User: What surface of the bacterial pilus assembly protein does this nanobody cover?

Target: MNKKRVILDTGPLVAFLNKSDRYHEWAVMQFARLLPPFYTCEAVLSESCFLLRNYEKGLINIFQLLERELLKIAFNLQDEFSAISILLNKYNNVPISLADGCLVRMAEQITNSCICTLDSDFKIYRKDKRKIIPILMPEDL

Starting nanobody: QVQLQESGGGLVQAGGSLRLSCAVSGIDFSDVYLYWYRQAPGKQRELVAIIFDNGTTNYADSAKGRFTISRDNTKNTVYLQMDNLKPEDTAVYYCNALTDVDFYWGQGTQVTVSS

Here is the predicted structure of the unmutated complex.
Amino acid sequence: MNKKRVILDTGPLVAFLNKSDRYHEWAVMQFARLLPPFYTCEAVLSESCFLLRNYEKGLINIFQLLERELLKIAFNLQDEFSAISILLNKYNNVPISLADGCLVRMAEQITNSCICTLDSDFKIYRKDKRKIIPILMPEDL
Amino acid sequence: QVQLQESGGGLVQAGGSLRLSCAVSGIDFSDVYLYWYRQAPGKQRELVAIIFDNGTTNYADSAKGRFTISRDNTKNTVYLQMDNLKPEDTAVYYCNALTDVDFYWGQGTQVTVSS
Repeated sequence: MNKKRVILDTGPLVAFLNKSDRYHEWAVMQFARLLPPFYTCEAVLSESCFLLRNYEKGLINIFQLLERELLKIAFNLQDEFSAISILLNKYNNVPISLADGCLVRMAEQITNSCICTLDSDFKIYRKDKRKIIPILMPEDL
Repeated sequence: QVQLQESGGGLVQAGGSLRLSCAVSGIDFSDVYLYWYRQAPGKQRELVAIIFDNGTTNYADSAKGRFTISRDNTKNTVYLQMDNLKPEDTAVYYCNALTDVDFYWGQGTQVTVSS
């Protein structure tokens, strides 16, 4: 059976590590039900570090997830910056971030993958020019 | 040094019941999310039930109404009560613990439901 590879956005990562987050229980469910590692990019880690900077052990726990291999960086921006530039220009009328672009590109590169996110704008983004990106997100979004 | 030890598996006829137990040591039991997975031959693992550190629970659709997860913080033990068992419930059942930074798997206990 094909393994479903999970690409992890900032929202679920922050929700998992912050017990006060509205989506904390949903994020824990995803970490419990899905097979690690969860794949991500440095742009997501940068956003996550900033959002968790005042949370007790927030930064330490991000790096522990990497050390324990629950989370894995699987993107090289230097190799992909031309593709990212095109994606960001394509969606310049949506509040797309660098992290969003990296995650869309990761979905193009990693076979049998989905993006775990709290950002419904991923319903707008496409991979491989016009294909819908498989998304894992809470039903109320 | 974290250890999860499952027990209570075995052979049971369809419609019967089993209670799985998982003794947890080497970790602060109050700071973990506890859950049961199962894996049948040739199939992917599936989450059966989870109990959060605040006591709330969630169940897979296949387990709702038949299975009950609970925890006893005084015994550092998580339980899965399985009622009205069906042959498709046949699998190895794993106790699991998830923390903010890690997860742990037990060795598994076999549950076999005969028709």

Expert: It covers a mostly helical face. The binder's CDR1, CDR2 and nearby framework meet the target from K19 to R33, while CDR3 reaches toward the target's F16 and the stretch from N61 to L70. Numbering is sequential along each chain, not an antibody scheme. All structures and binding effects here are computed, not measured.

User: The binder's Y33 hydrogen-bonds to the target's H24 and rests on V28, while its F52 lies against E25 and V28. Does Y33E/F52Y give better predicted affinity than the starting design has?

Expert: No, poorer predicted affinity. E33 keeps a bond to H24 and reaches K19, and Y52 bonds to E25, but both leave V28. The pose shifts, and the binder's Y37 loses its bonds to the target backbone at A32 and R33. The new polar contacts probably do not repay those losses.

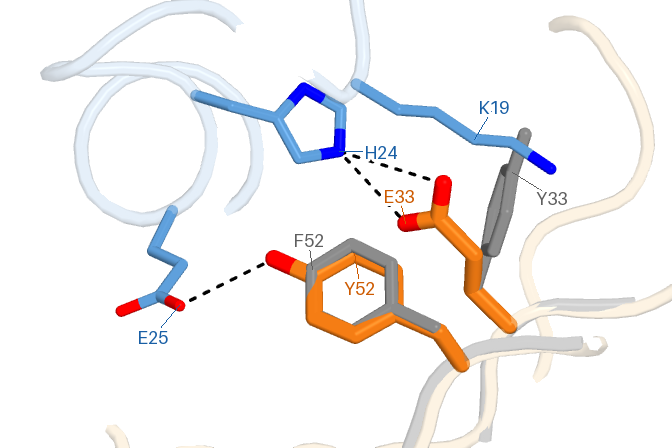
Y33E/F52Y near the target's K19, H24 and E25, with the old binder laid onto the new pose, old side chains gray, new ones orange and target residues blue. In every panel, a dashed line is a polar contact in that particular model; the discussion ignores those that don't recur across predictions.

User: The binder's T56 grazes the target's E25, and its F103 sits against P36 and L70. Would T56N/F103N be expected to outcompete the starting design?

Expert: Yes, plausibly it would, and it becomes the best design so far. N56 lies against E25 and hydrogen-bonds to it, while N103 only brushes F31 and L70. An amide is a good donor to a carboxylate, which may explain the gain, though neither edit is tested alone.

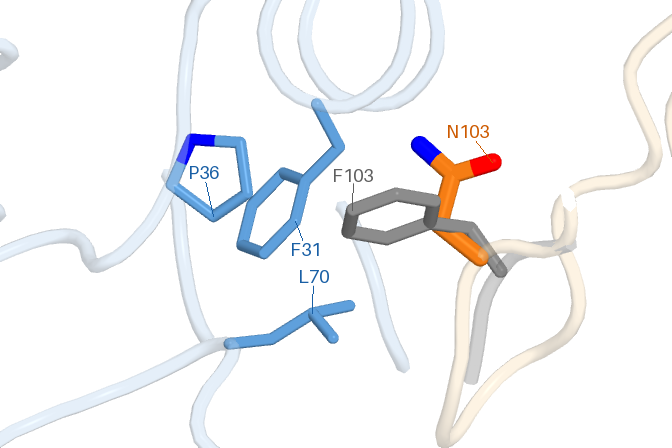
F103N beside the target's F31, P36 and L70.

User: Building on that, the binder's Y33 still meets the target's H24 and V28, and its D100 skims F16, L17, N61 and L65. Predict which way Y33L/D100Y shifts affinity.

Expert: Downward; predicted affinity drops sharply, and no reliable binding pose emerges. Leucine cannot make the tyrosine's hydrogen bond, and a large ring at 100 may crowd the target. Either could be responsible.

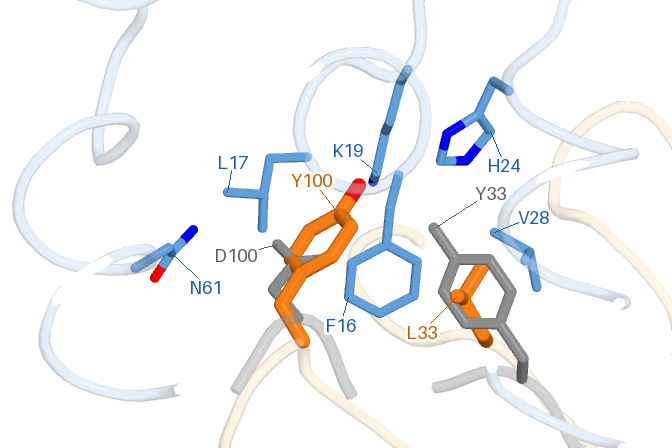
Y33L/D100Y with the target's F16, L17, K19, H24, V28 and N61.

User: The binder's Y35 rests on the target's A32, and its L98 on F16, F31 and A32. Is Y35F/L98V a predicted improvement or regression?

Expert: A large predicted regression, with the binder's placement uncertain. The edits look mild, removing a hydroxyl and shortening a hydrophobic side chain, but valine may fall short of the surface that leucine reaches.

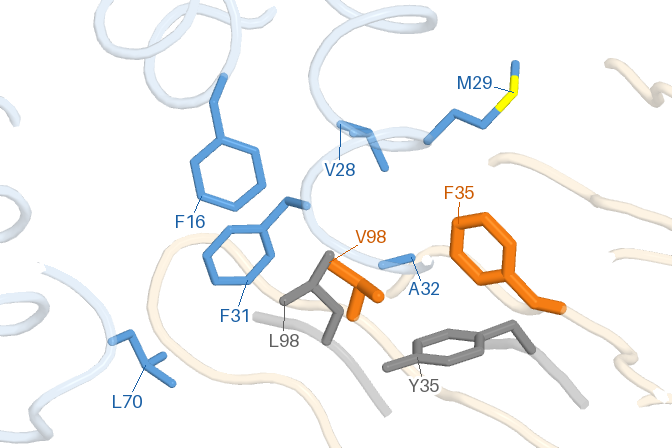
Y35F/L98V with the target's F16, V28, M29, F31, A32 and L70.

User: The binder's F52 covers the target's E25, V28 and M29, and its N103 lightly touches F31 and L70. Does F52N/N103V give better modelled affinity?

Expert: No, far poorer modelled affinity, and no trustworthy pose. A small polar amide probably cannot replace a ring over V28 and M29, although N103V may contribute too.

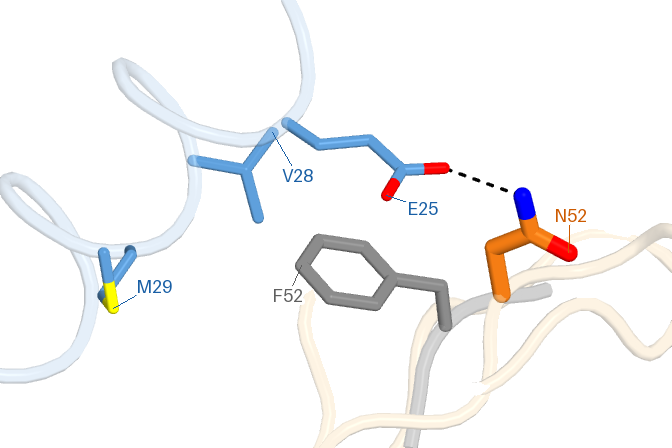
F52N by the target's E25, V28 and M29.

User: The binder's Y33 bonds to the target's H24 and shares V28 with F52. Would Y33R/F52L be expected to outcompete the best design so far?

Expert: No, plausibly it would lose by a wide margin. R33 of the binder still touches V28 but forms no bond to H24, and L52 keeps only E25. Losing both rings likely loosens this patch, and a new salt bridge from the binder's D100 to the target's K57 does not rescue it.

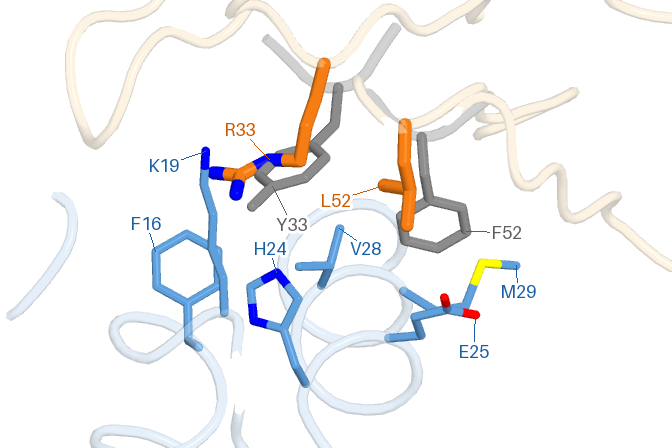
Y33R/F52L with the target's F16, K19, H24, E25, V28 and M29.

User: The binder's Y35 contacts the target's A32, and its D102 forms a salt bridge with R68. Which way is Y35H/D102W predicted to move affinity?

Expert: Downward; affinity likely drops a long way. H35 still meets A32, and W102 lies against R68 and L70 with no salt bridge. The contacts explain little of so large a fall; histidine's polarity or tryptophan's bulk could be involved.

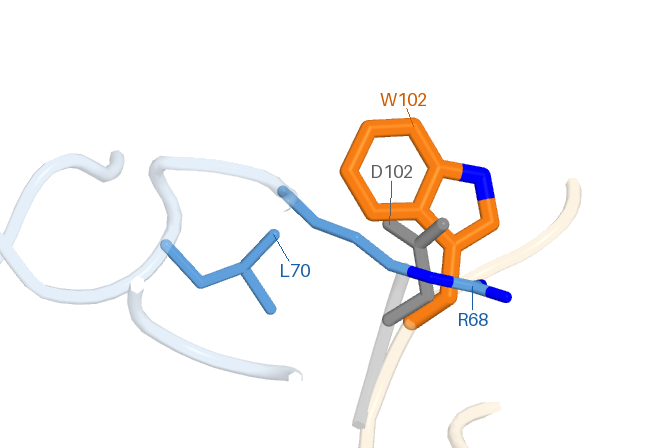
D102W beside the target's R68 and L70.

User: The binder's I50 leans on the target's M29. Is I50A an improvement or a regression in predicted binding?

Expert: A large regression, and the prediction no longer settles on a pose. This edit stands alone, so position 50 clearly matters in the model. Alanine probably leaves a gap where isoleucine's hydrophobic bulk meets the methionine.

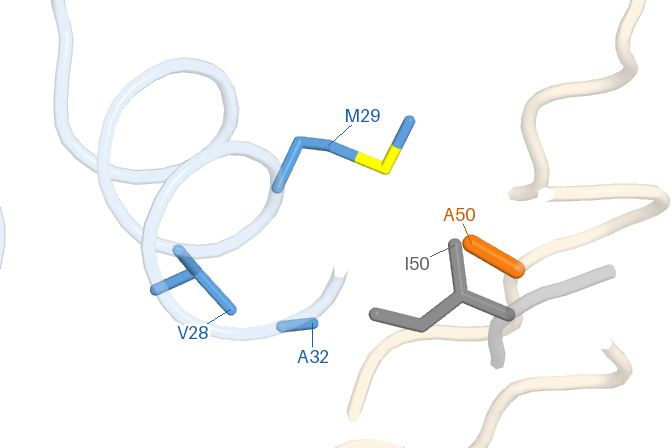
I50A near the target's V28, M29 and A32.

User: The binder's D100 makes only glancing contact with the target's F16, L17, N61 and L65. Does D100G give better predicted affinity?

Expert: Yes, better predicted affinity, making this the best design so far. G100 has no lasting contact with the target. Elsewhere, the binder's Y33 settles against H24, L47 against A32 and V101 against L65, while L98 leaves F31 and A32 and Y37 loses its bond to the target's R33 backbone. Glycine may help by removing a charge from a largely hydrophobic spot, or by letting CDR3 relax.

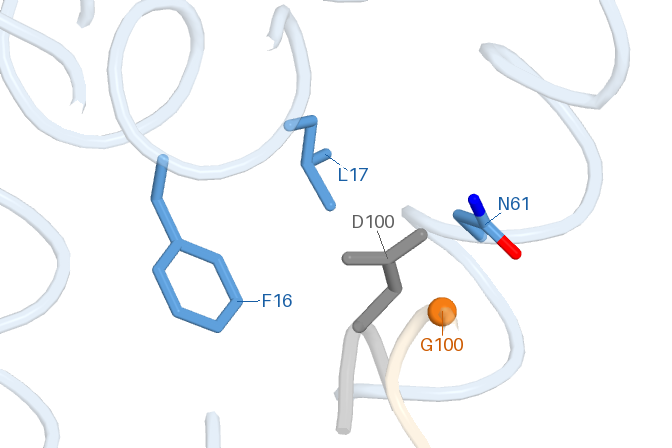
D100G near the target's F16, L17 and N61.

User: In that design, the binder's D53 forms a salt bridge with the target's K19, and its Y59 just reaches M29. Would D53W/Y59F be expected to outcompete it?

Expert: No, plausibly it would lose. W53 merely grazes K19, and F59 stays as peripheral as the tyrosine. The lost charge pair is the likelier cause, though the edits are not separated.

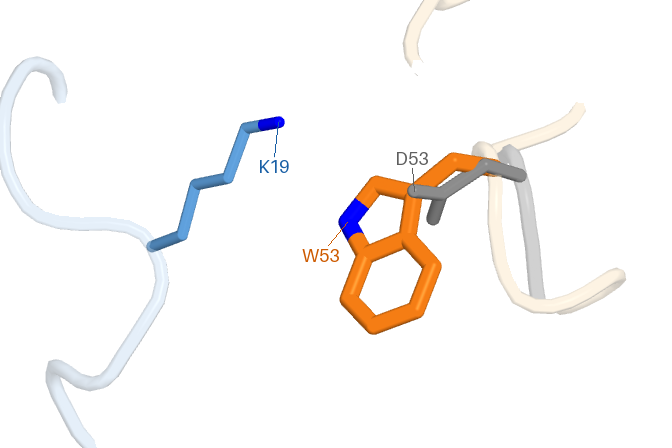
D53W beside the target's K19.

User: The binder's Y33 bonds to the target's H24 and nestles against H24 and V28, while its L98 touches F16. Predict the direction of affinity for Y33W/L98Y.

Expert: Downward; predicted affinity falls steeply, with no dependable pose. Both side chains grow and may not fit, and tryptophan lacks the tyrosine's hydroxyl.

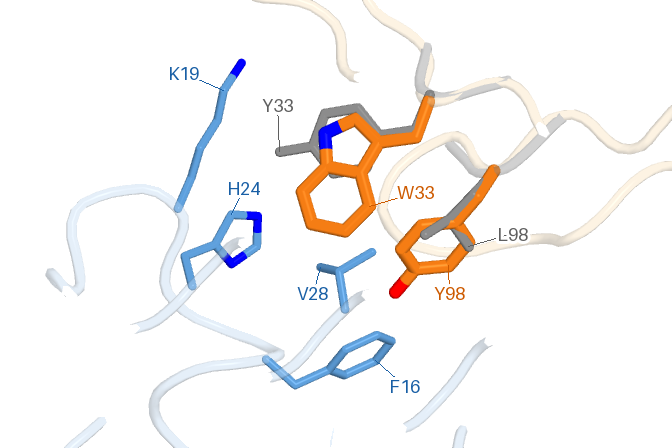
Y33W/L98Y laid onto the earlier design's pose, with the target's F16, K19, H24 and V28.

User: The binder's F52 lies over the target's E25 and V28, and its N54 hydrogen-bonds to E25. Is F52L/N54D a modelled improvement or regression?

Expert: A modelled regression. L52 touches E25 but misses V28, and D54 replaces a hydrogen-bond donor with a negative charge close to E25. Thinner packing and repulsion could both contribute.

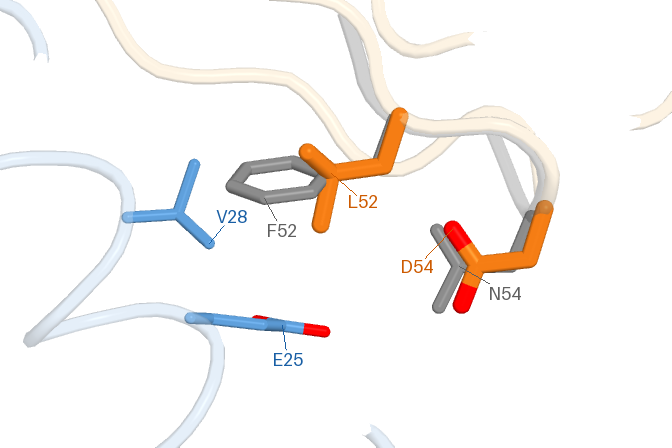
F52L/N54D with the target's E25 and V28.

User: The binder's D102 pairs with the target's R68. Does D102I give better predicted affinity?

Expert: No, about equal predicted affinity, so the aspartate stays. I102 rests against R68, and packing along the arginine may offset the lost salt bridge. That suggests the earlier Y35H/D102W result owes more to H35 or to tryptophan's size than to the missing charge.

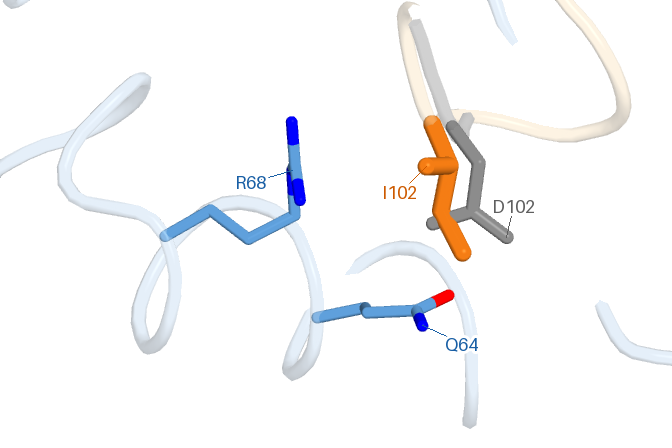
D102I near the target's Q64 and R68.

User: The binder's I50 contacts the target's M29, and its F52 contacts E25 and V28. Would I50L/F52N be expected to outcompete the best design so far?

Expert: No, plausibly it would lose heavily, and its pose is unresolved. F52N appears in another design that fares as badly, so the missing ring is a reasonable suspect. Whether leucine could serve at 50 remains open.

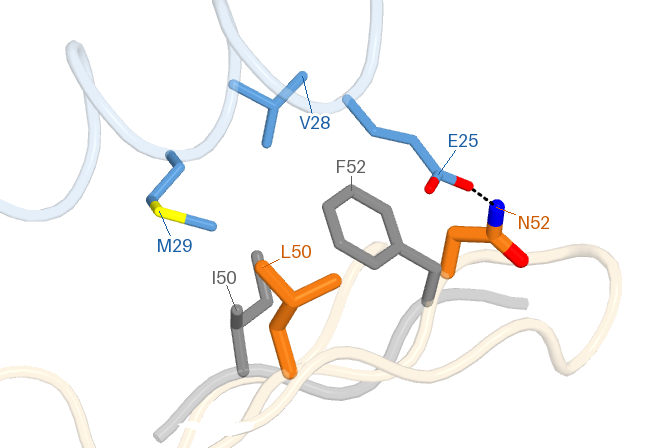
I50L/F52N with the target's E25, V28 and M29.

User: The binder's T99 has no consistent contact with the target. Predict how T99E shifts affinity.

Expert: In neither direction; affinity is likely unchanged, and the edit is not kept. E99 also stays clear of the target, so its charge presumably has little to attract or repel.

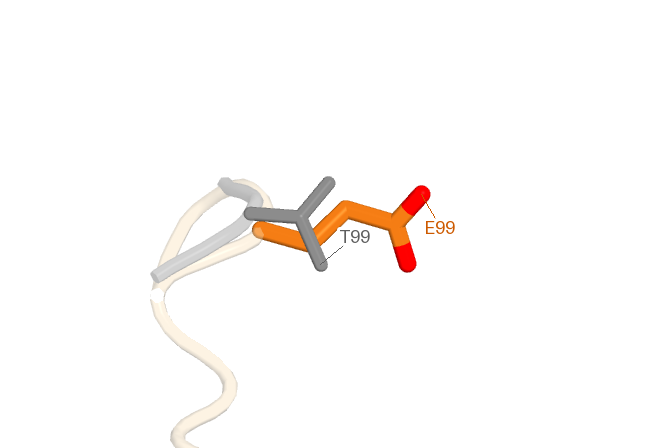
T99E, with no target residue close enough to be drawn.

User: The binder's F52 meets the target's E25 and V28, and its V101 sits among N61, Q64 and L65. Is F52P/V101I a predicted improvement or regression?

Expert: A large predicted regression, without a credible pose. Proline removes the aromatic ring and may distort CDR2, so the smaller change at 101 cannot be judged from this pair.

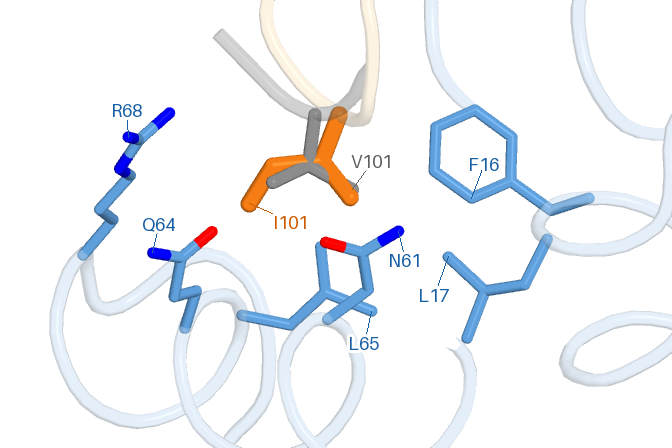
V101I among the target's F16, L17, N61, Q64, L65 and R68.

User: The binder's Y33 engages the target's H24 and V28, and its L98 engages F16. Does Y33W/L98V give better computed affinity?

Expert: No, far poorer computed affinity, and the binder finds no clear position. Y33W fares badly with either a larger or a smaller residue at 98, which casts suspicion on tryptophan. However, L98V also appears in another poor design, so both may hurt.

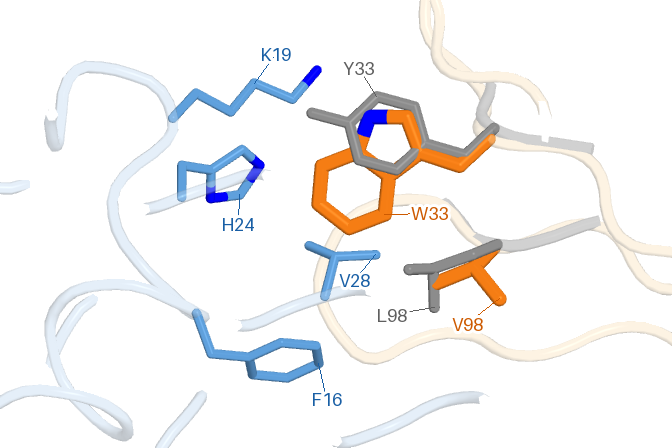
Y33W/L98V with the target's F16, K19, H24 and V28.

User: The binder's L98 touches the target's F16, and its V101 touches N61, Q64 and L65. Would L98F/V101S be expected to outcompete the best design so far?

Expert: No, plausibly it would lose. F98 keeps the contact with F16, while S101 gives up valine's packing and makes a backbone hydrogen bond with R68. That bond may be a poor trade, though the larger ring could also carry a cost.

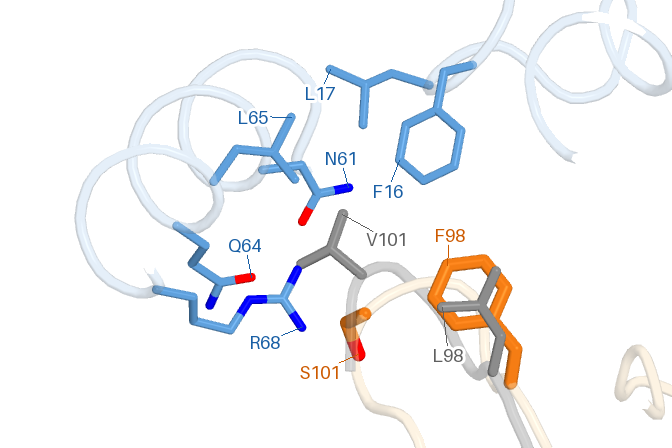
L98F/V101S with the target's F16, L17, N61, Q64, L65 and R68.

User: Which design is best overall?

Expert: The one carrying T56N/D100G/F103N. It is predicted to bind far better than the start, and its modelled interface is confident.

Final nanobody: QVQLQESGGGLVQAGGSLRLSCAVSGIDFSDVYLYWYRQAPGKQRELVAIIFDNGNTNYADSAKGRFTISRDNTKNTVYLQMDNLKPEDTAVYYCNALTGVDNYWGQGTQVTVSS

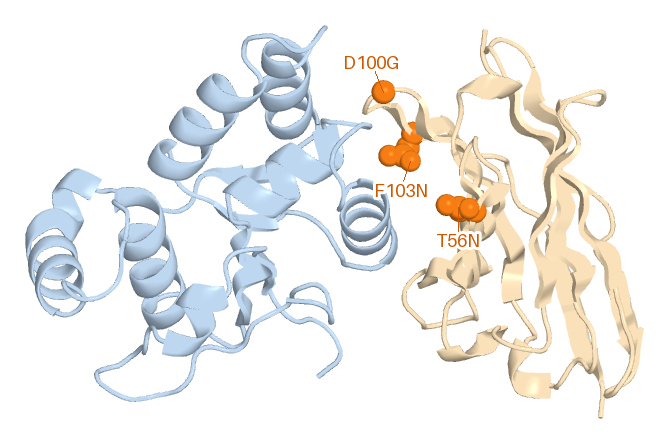
The whole final complex, with the target pale blue, the binder pale orange and side chains that differ from the start as orange spheres.

User: What does this target want from a binder?

Expert: The predictions favor hydrophobic cover over the target's V28, M29 and A32, supplied by the binder's Y33, Y35, L47, I50 and F52. Y33 also bonds to the target's H24, and Y37 to its A32 backbone. The need for bulk at 50 is shown directly. Every design replacing Y33, Y35 or F52 fares worse, though always with a second edit.

Around that core, they favor amide donors at binder positions 54 and 56 for the target's E25, and an aspartate at 53 for K19. In CDR3 they favor leucine at 98 against F16, glycine at 100, and valine at 101 against N61, Q64 and L65. Position 102 accepts aspartate or isoleucine beside R68, 99 tolerates glutamate, and the best design does without a ring at 103.

The predictions argue against shrinking I50 and, less directly, against swapping the central aromatic residues, placing a negative charge beside the target's E25, or adding large rings at 53, 98, 100 or 102.